The starting design is a 93-residue helical minibinder that lays its second and fourth helices against a RelE/ParE family toxin from a bacterial type II toxin-antitoxin system. All structures and binding effects here are computed, and none has been tested experimentally.

Target: MSYSLRIKGSAVKALRRIPKTDRVRLIEAIDRLAAEPAAGGVLKGEFQGLRRLRVGSYRIIYEVDQGELTILVVRIGHRKDVYR

Starting design: DNDPIEEILRKFRNALKEGDFGRAIFIILRFFDTAVDEFPDREDLREIAERLGEEIKEYARRNPEDREEFEELMEFFEEVAQDFLRSLAEEEE

This is the structural model for those sequences.
């Protein structure tokens, strides 16, 4: 069973500013989430209900909707910026 | 038969068939980011890129329900496509 992929516009804008080499790795990691939606760890506090996948110094913040079988990428960014 | 670009095209079209626009456009973005380096001896990269671009644009026209997300991704796609075409022109010189 494979999840479909959605991405918020703000996350797309962040991805546009990331260098190609890092962007390729992030895209490949996001694609793998469709087969392994629980790969990222669960977040708490302000980001409760979301998960985080680590890719080098970058983080992908995403939500899994089991009812819709959808992964929604909410934020992408450097570990020092993505939680702001 | 064992053409890696045909494999990319098949994955792209399967994603569109399943209605997975996000995955489909990420396949294109990855191709545009890497194709010049991964396939330096291919002479048909421009034709392949134009074909992929036409297919994703046609999908976006047929499926307006996700237009807001499509607009952001399509703008990004166009930027990456232009960078790709620029890289091809430099290689041809």
């Amino acid at each position: 069973m494979s999840y479909s992929l959605r991405i918020k516009g703000s996350a797309v804008k962040a991805l546009r500013r990331i260098p190609k080499t890092d962007r390729v790795r992030l895209i490949e990691a996001i694609d793998r989430l469709a087969a392994e939606p629980a790969a990222g760890g669960v977040l708490k506090g302000e980001f409760q209900g979301l998960r985080r996948l680590r890719v080098g110094s970058y983080r992908i913040i995403y939500e899994v909707d089991q009812g819709e079988l959808t992964i929604l990428v909410v934020r992408i960014g450097h570990r020092k910026d993505v939680y702001r | 038969d064992n053409d890696p670009i045909e494999e990319i095209l098949r994955k792209f079209r399967n994603a569109l068939k399943e209605g997975d626009f996000g995955r489909a456009i990420f396949i294109i973005l990855r191709f545009f980011d890497t194709a010049v380096d991964e396939f330096p001896d291919r002479e048909d990269l421009r034709e392949i890129a134009e074909r992929l671009g036409e297919e994703i644009k046609e999908y976006a026209r047929r499926n307006p329900e996700d237009r807001e997300e499509f607009e952001e991704l399509m703008e990004f796609f166009e930027e990456v496509a232009q960078d790709f075409l620029r890289s091809l022109a430099e290689e041809e010189e």

Residues belong to the binder unless marked as the target's. Phe26 on helix 2 and Leu73 and Phe76 on helix 4 cover a nonpolar patch that includes target Ile7, Val12 and Leu15. Nearby, Asp20 and Arg23 hydrogen-bond to the target's N-terminal segment, while acidic residues on helix 4 pair with target Arg6 and Arg16. Each variant is built from, and compared with, the best design so far, called the working design.

## Variant 1

Leu16 has no steady target contact, Phe26 rests on target Leu5, Ile7, Leu15, Ile27 and Ile30, and Glu75 pairs with target Arg16. What do Leu16Ile, Phe26Tyr and Glu75Arg do together?

The variant ranks far worse, with no reliable binding pose. A hydroxyl in a nonpolar patch and an arginine facing another arginine are both plausible causes.

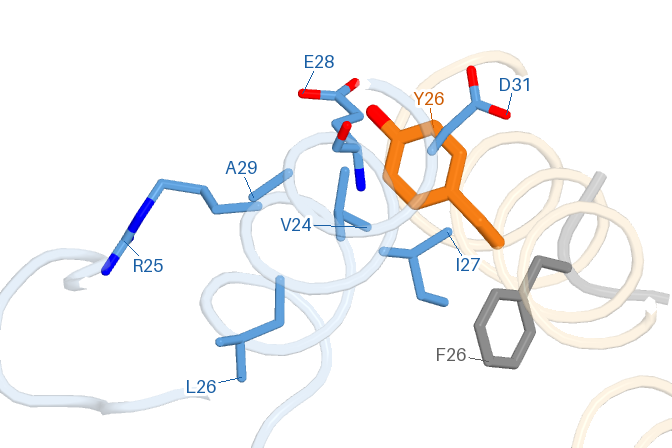
Phe26Tyr laid onto the earlier pose near target Ile27, Glu28 and Asp31, with the old side chain gray, the new one orange and target residues blue. Throughout, dashed lines are the polar contacts of just the one model drawn; a bond that most other predictions lack is treated as absent in the text.

## Variant 2

Glu72 touches target Gly9, Val12 and Lys13 and forms a salt bridge with target Arg16, while Val80 grazes target Arg23. How do Glu72Trp and Val80Trp fare?

Predicted affinity decreases sharply, and the binder cannot be placed with confidence. The bulky indole rings may keep helix 4 from seating.

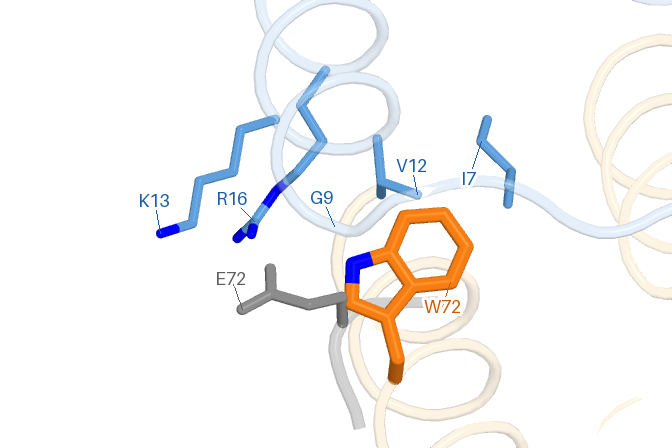
Glu72Trp laid onto the earlier pose beside target Gly9, Val12, Lys13 and Arg16.

## Variant 3

Asp20 hydrogen-bonds to the backbone of target Leu5, Arg23 engages target Ser2, Tyr3 and Asp31, and Phe76 lies against target Val12, Leu15, Arg16 and Arg23. What follows from Asp20Asn, Arg23Glu and Phe76Leu?

The combination badly underperforms in silico and yields no dependable pose. Glu23 would probably repel target Asp31, and leucine offers less surface than phenylalanine.

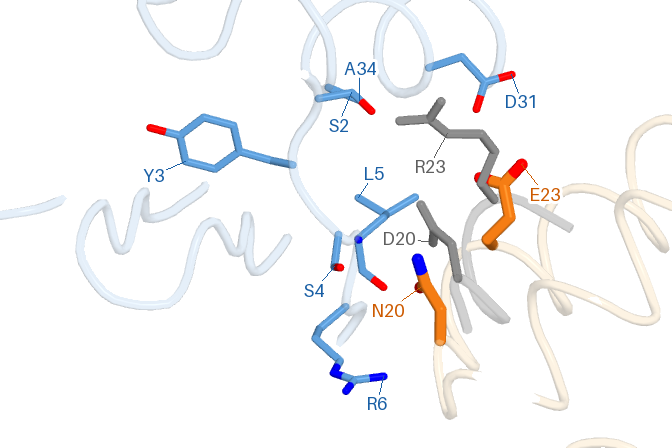
Arg23Glu and Asp20Asn with target Ser2, Tyr3, Leu5 and Asp31.

## Variant 4

Gly22 brushes target Leu5, Asp33 contacts target Lys20 and Val24 and pairs with target Arg23, and Leu73 touches target Ile7 and Val12. What is the effect of Gly22Asn, Asp33Ile and Leu73Tyr?

The set is predicted to be harmless but no improvement, so it is not kept. In a shifted pose, Asn22 makes a backbone hydrogen bond with target Ile7, Ile33 meets target Arg23, Val24 and Ile27, and Tyr73 bonds to the backbone of target Gly9. These gains may offset the lost Asp33 salt bridge and the backbone bonds given up by Asp20 and Arg23.

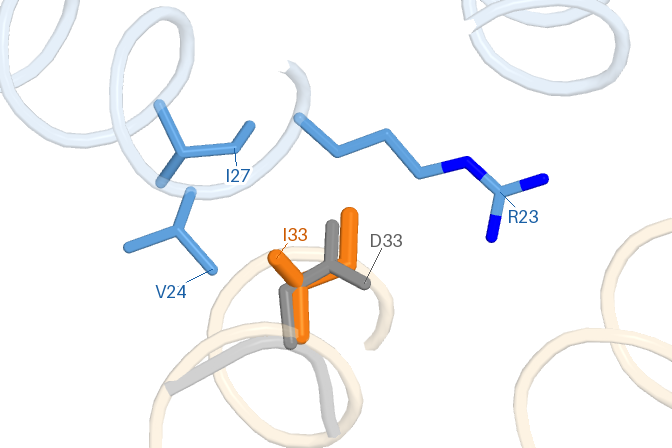
Asp33Ile near target Arg23, Val24 and Ile27, with the old binder laid onto the new pose.

## Variant 5

Arg23 hydrogen-bonds to target Ser2 and Tyr3 and pairs with target Asp31, while Leu73 spans target Ile7 and Val12. How do Arg23Lys and Leu73Ala compare?

They rank worse. Lys23 keeps the salt bridge but loses the hydrogen bonds, and Ala73 reaches only target Val12. Lysine's smaller charged group and alanine's thinner packing could each contribute.

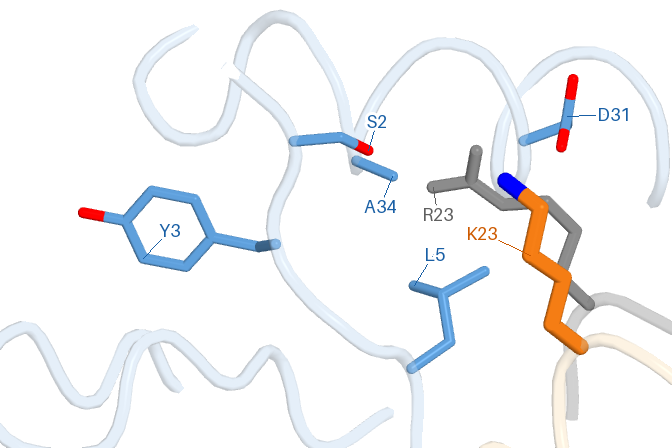
Arg23Lys with target Ser2, Tyr3 and Asp31.

## Variant 6

Arg30 forms a salt bridge with target Glu28, whereas Gln82 makes no lasting target contact. What happens with Arg30His and Gln82Glu?

The pair is predicted to boost binding, and both substitutions enter the working design. His30 hydrogen-bonds to target Glu28 and also leans on target Ile27, so its compact ring may suit this partly nonpolar spot. Glu82 makes no steady contact, though an indirect contribution remains possible.

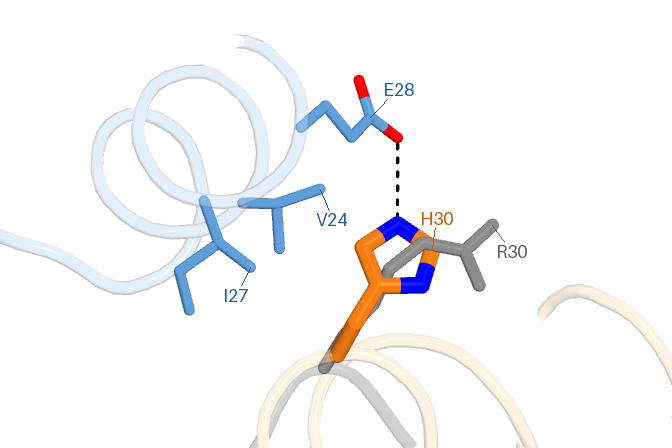
Arg30His beside target Val24, Ile27 and Glu28.

## Variant 7

Phe26 covers target Leu5, Ile7, Ile27 and Ile30, Asp33 pairs with target Arg23, and Phe76 covers target Val12, Leu15, Arg16 and Arg23. Where do Phe26Leu, Asp33Met and Phe76Gly lead?

Predicted affinity decreases steeply. Leu26 no longer reaches target Leu5, Met33 trades the salt bridge for packing, and Gly76 only skims target Val12. Removing both rings probably leaves the nonpolar patch underfilled.

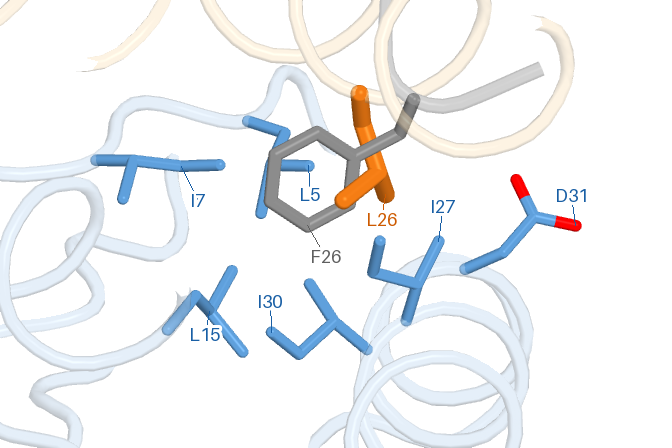
Phe26Leu among target Leu5, Ile7, Ile27 and Ile30.

## Variant 8

Leu73 and Phe76 both press on target Val12, and Phe76 extends to target Leu15, Arg16 and Arg23. What comes of Leu73Gly and Phe76Thr?

This pair ranks much worse. Gly73 hydrogen-bonds to the backbone of target Gly9, and Thr76 to that of target Val12 and Lys13, while Glu72 loses target Arg16. The new bonds apparently cannot replace nonpolar bulk, and glycine may also loosen the helix.

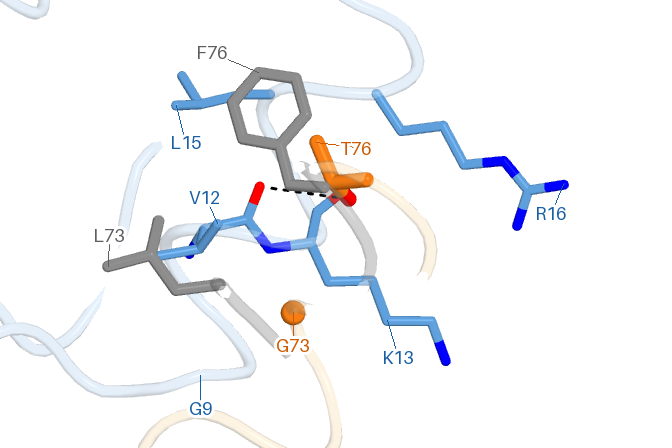
Phe76Thr and Leu73Gly near target Gly9, Val12, Lys13 and Arg16, with the old binder laid onto the new pose.

## Variant 9

Asp20 holds the backbone of target Leu5, Arg23 pairs with target Asp31, and Glu75 pairs with target Arg16. How does the design respond to Asp20Glu, Arg23Leu and Glu75Lys?

The substitutions are predicted to diminish binding. The pose moves, with Glu20 pairing with target Arg6, Leu23 settling on target Leu5 and Ile7, and Lys75 hardly reaching target Arg16. The original polar links, including His30's bond to target Glu28, seem worth more than their replacements.

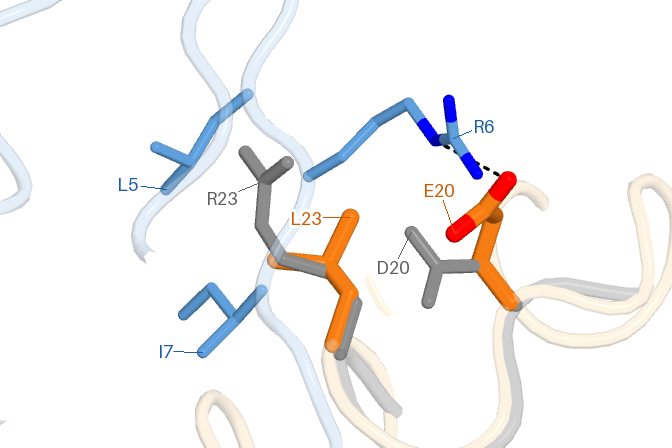
Arg23Leu and Asp20Glu near target Leu5, Arg6 and Ile7, with the old binder laid onto the new pose.

## Variant 10

Glu72 and Glu75 both form salt bridges with target Arg16, and Glu72 also touches target Val12 and Lys13. What do Glu72Val and Glu75Asp bring?

They underperform by a wide margin in silico. Neither new residue keeps a steady contact, and although Asp83 picks up target Arg16, Leu73 and Phe76 lose packing. Helix 4 probably sits less snugly, perhaps partly because valine and aspartate favor helices less than glutamate does.

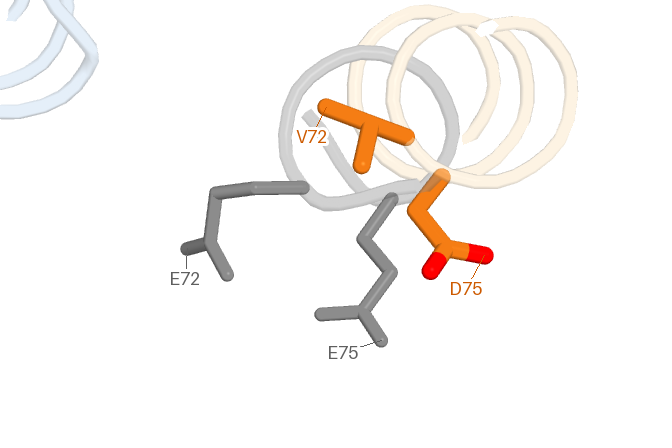
Glu72Val and Glu75Asp, with the old binder laid onto the new pose and no target residue close enough to draw.

## Variant 11

Phe26 sits on target Leu5, Ile7, Ile27 and Ile30, and Glu72 reaches target Val12, Lys13 and Arg16. What is the result of Phe26Tyr with Glu72Asp?

The pair is predicted to be very harmful. Tyr26 keeps the same neighbors, while Asp72 touches target Gly9 and Val12 and has no salt bridge. Either the lost charge pair or the cost of burying a hydroxyl could be responsible.

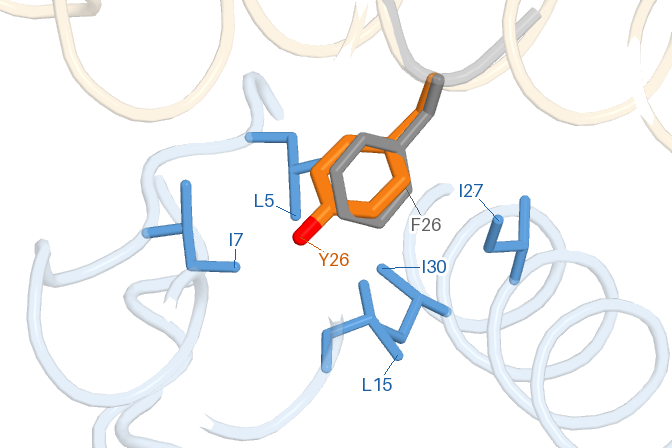
Phe26Tyr among target Leu5, Ile7, Leu15, Ile27 and Ile30.

## Variant 12

His30 touches target Ile27 and hydrogen-bonds to target Glu28, while Phe76 rests by target Val12 and Leu15. How do His30Phe and Phe76Glu perform?

The variant ranks far worse, and no trustworthy pose emerges. Phenylalanine cannot supply histidine's hydrogen bond, and Glu76 would put a charge against nonpolar side chains, probably at considerable cost.

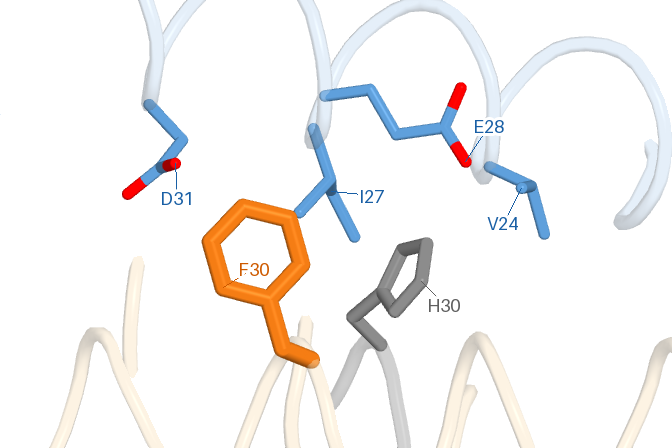
His30Phe laid onto the earlier pose beside target Val24, Ile27 and Glu28.

## Variant 13

Arg23 pairs with target Asp31, and Phe26 and Phe76 share the target's nonpolar patch. What happens under Arg23Leu, Phe26Tyr and Phe76Glu?

Predicted affinity decreases greatly, and the binder's placement is uncertain. Adding polarity at both ring positions while removing a salt bridge likely undermines the interface in several places at once.

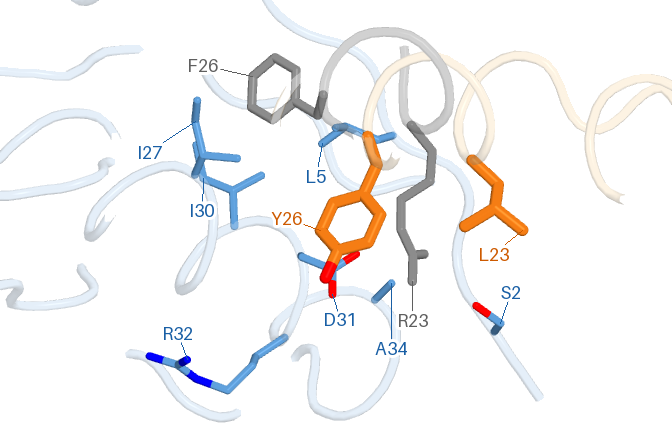
Phe26Tyr and Arg23Leu laid onto the earlier pose near target Leu5, Ile27, Ile30 and Asp31.

## Variant 14

Glu72 and Phe76 both contact target Val12 and Arg16. What do Glu72Arg and Phe76His do there?

They are predicted to diminish binding severely, leaving no credible pose. Arg72 would face positively charged target Lys13 and Arg16, and histidine may be too polar to stand in for phenylalanine.

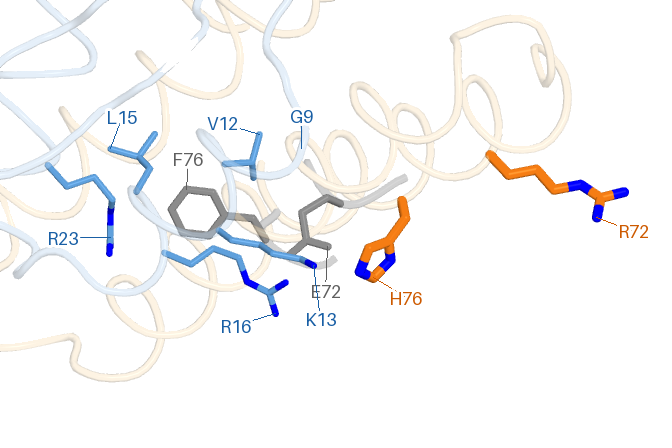
Glu72Arg and Phe76His laid onto the earlier pose near target Val12, Lys13, Leu15 and Arg16.

## Variant 15

Arg23, Asp33 and Glu69 form salt bridges with target Asp31, Arg23 and Arg6, respectively. How do Arg23Leu, Asp33Ser and Glu69Asp turn out?

This variant underperforms in silico. The binder shifts so that Leu23 meets target Leu5, Ser33 grazes target Val24 and Ile27, and Asp69 switches to target Lys13. Asp20 and His30 lose their hydrogen bonds, suggesting that the original charge pairs help keep the binder aligned.

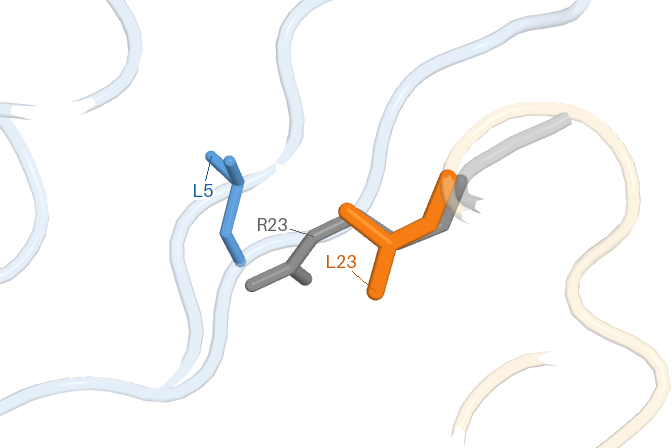
Arg23Leu beside target Leu5, with the old binder laid onto the new pose.

## Variant 16

Glu18 has no steady target contact, Glu72 touches target Val12 and Lys13 and pairs with target Arg16, and Val80 grazes target Arg23. What follows from Glu18Arg, Glu72Asp and Val80Ile?

The variant ranks better, and all three substitutions join the working design. Arg18 just brushes target Ser2, Asp72 lies on target Gly9 and Val12, and Ile80 still only grazes target Arg23. These contacts do not explain the gain. The salt bridge from position 72 does appear dispensable, which points to Tyr26 as the likelier problem in variant 11.

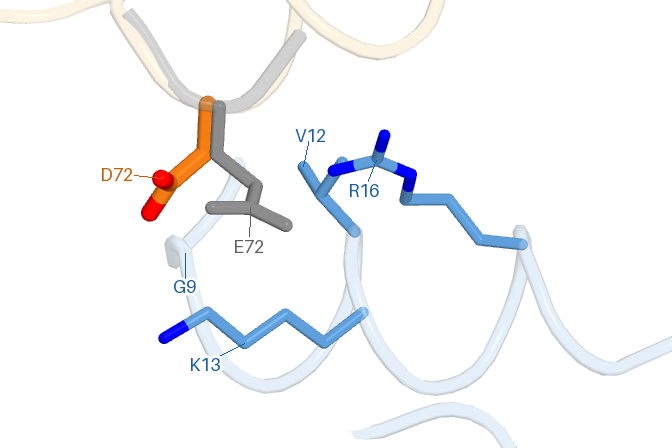
Glu72Asp with target Gly9, Val12, Lys13 and Arg16.

## Variant 17

Asp20 touches target Ser4 and hydrogen-bonds to the backbone of target Leu5, while Glu79 pairs with target Arg16. What is the effect of Asp20Val and Glu79Asn?

Predicted affinity decreases substantially. Val20 and Asn79 still touch target Leu5 and Arg16, respectively, but the hydrogen bond and salt bridge are gone. The pose shifts and Asp72 loses its packing, so those polar links may help position the binder.

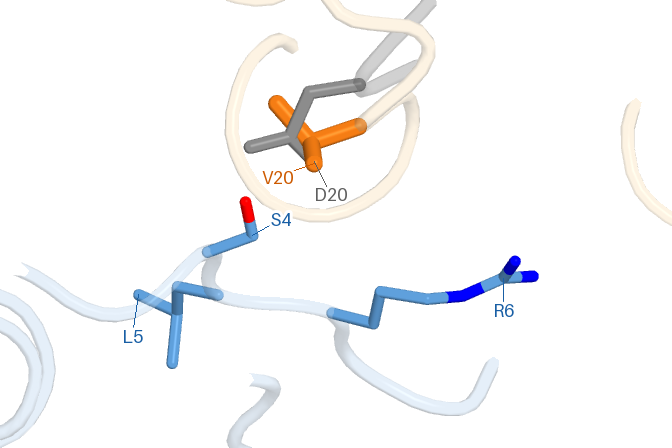
Asp20Val near target Ser4, Leu5 and Arg6, with the old binder laid onto the new pose.

## What this target wants

The best design overall is variant 16, which carries Glu18Arg, Arg30His, Glu72Asp, Val80Ile and Gln82Glu. It ranks far better than the start and has a confidently modeled interface.

Final design: DNDPIEEILRKFRNALKRGDFGRAIFIILHFFDTAVDEFPDREDLREIAERLGEEIKEYARRNPEDREEFEDLMEFFEEIAEDFLRSLAEEEE

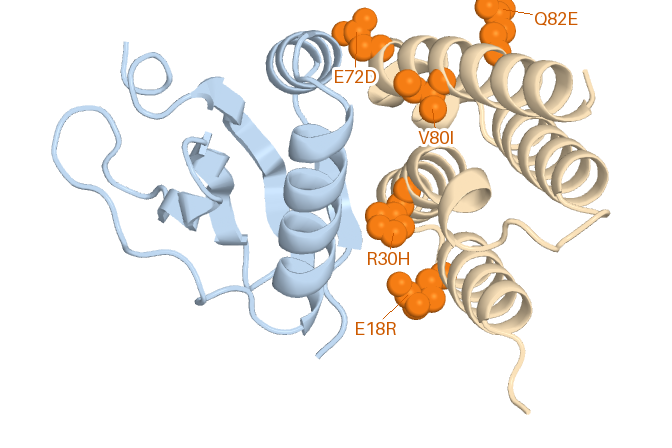
The final complex, with the target pale blue, the binder pale orange and side chains that differ from the start shown as orange spheres.

Because substitutions always came in groups, the preferences at single positions are inferences. The predictions favor phenylalanine at 26 and 76 over the target's nonpolar patch, supported by a sizable side chain such as Leu73 on target Val12. Every variant that replaces either phenylalanine ranks far worse.

Around that core, they favor Asp20 for the backbone of target Leu5, Arg23 for target Asp31, and His30 for target Ile27 and Glu28. Glutamates at 69, 75 and 79 suit target Arg6 and Arg16. Position 72 accepts either acidic residue, and Asp33 pairs with target Arg23 but may be replaceable.

The changes to avoid, by these predictions, are smaller or more polar residues in the core, positive charges facing target Arg16, tryptophans together at 72 and 80, and trading the polar links at 20 and 23 for nonpolar packing.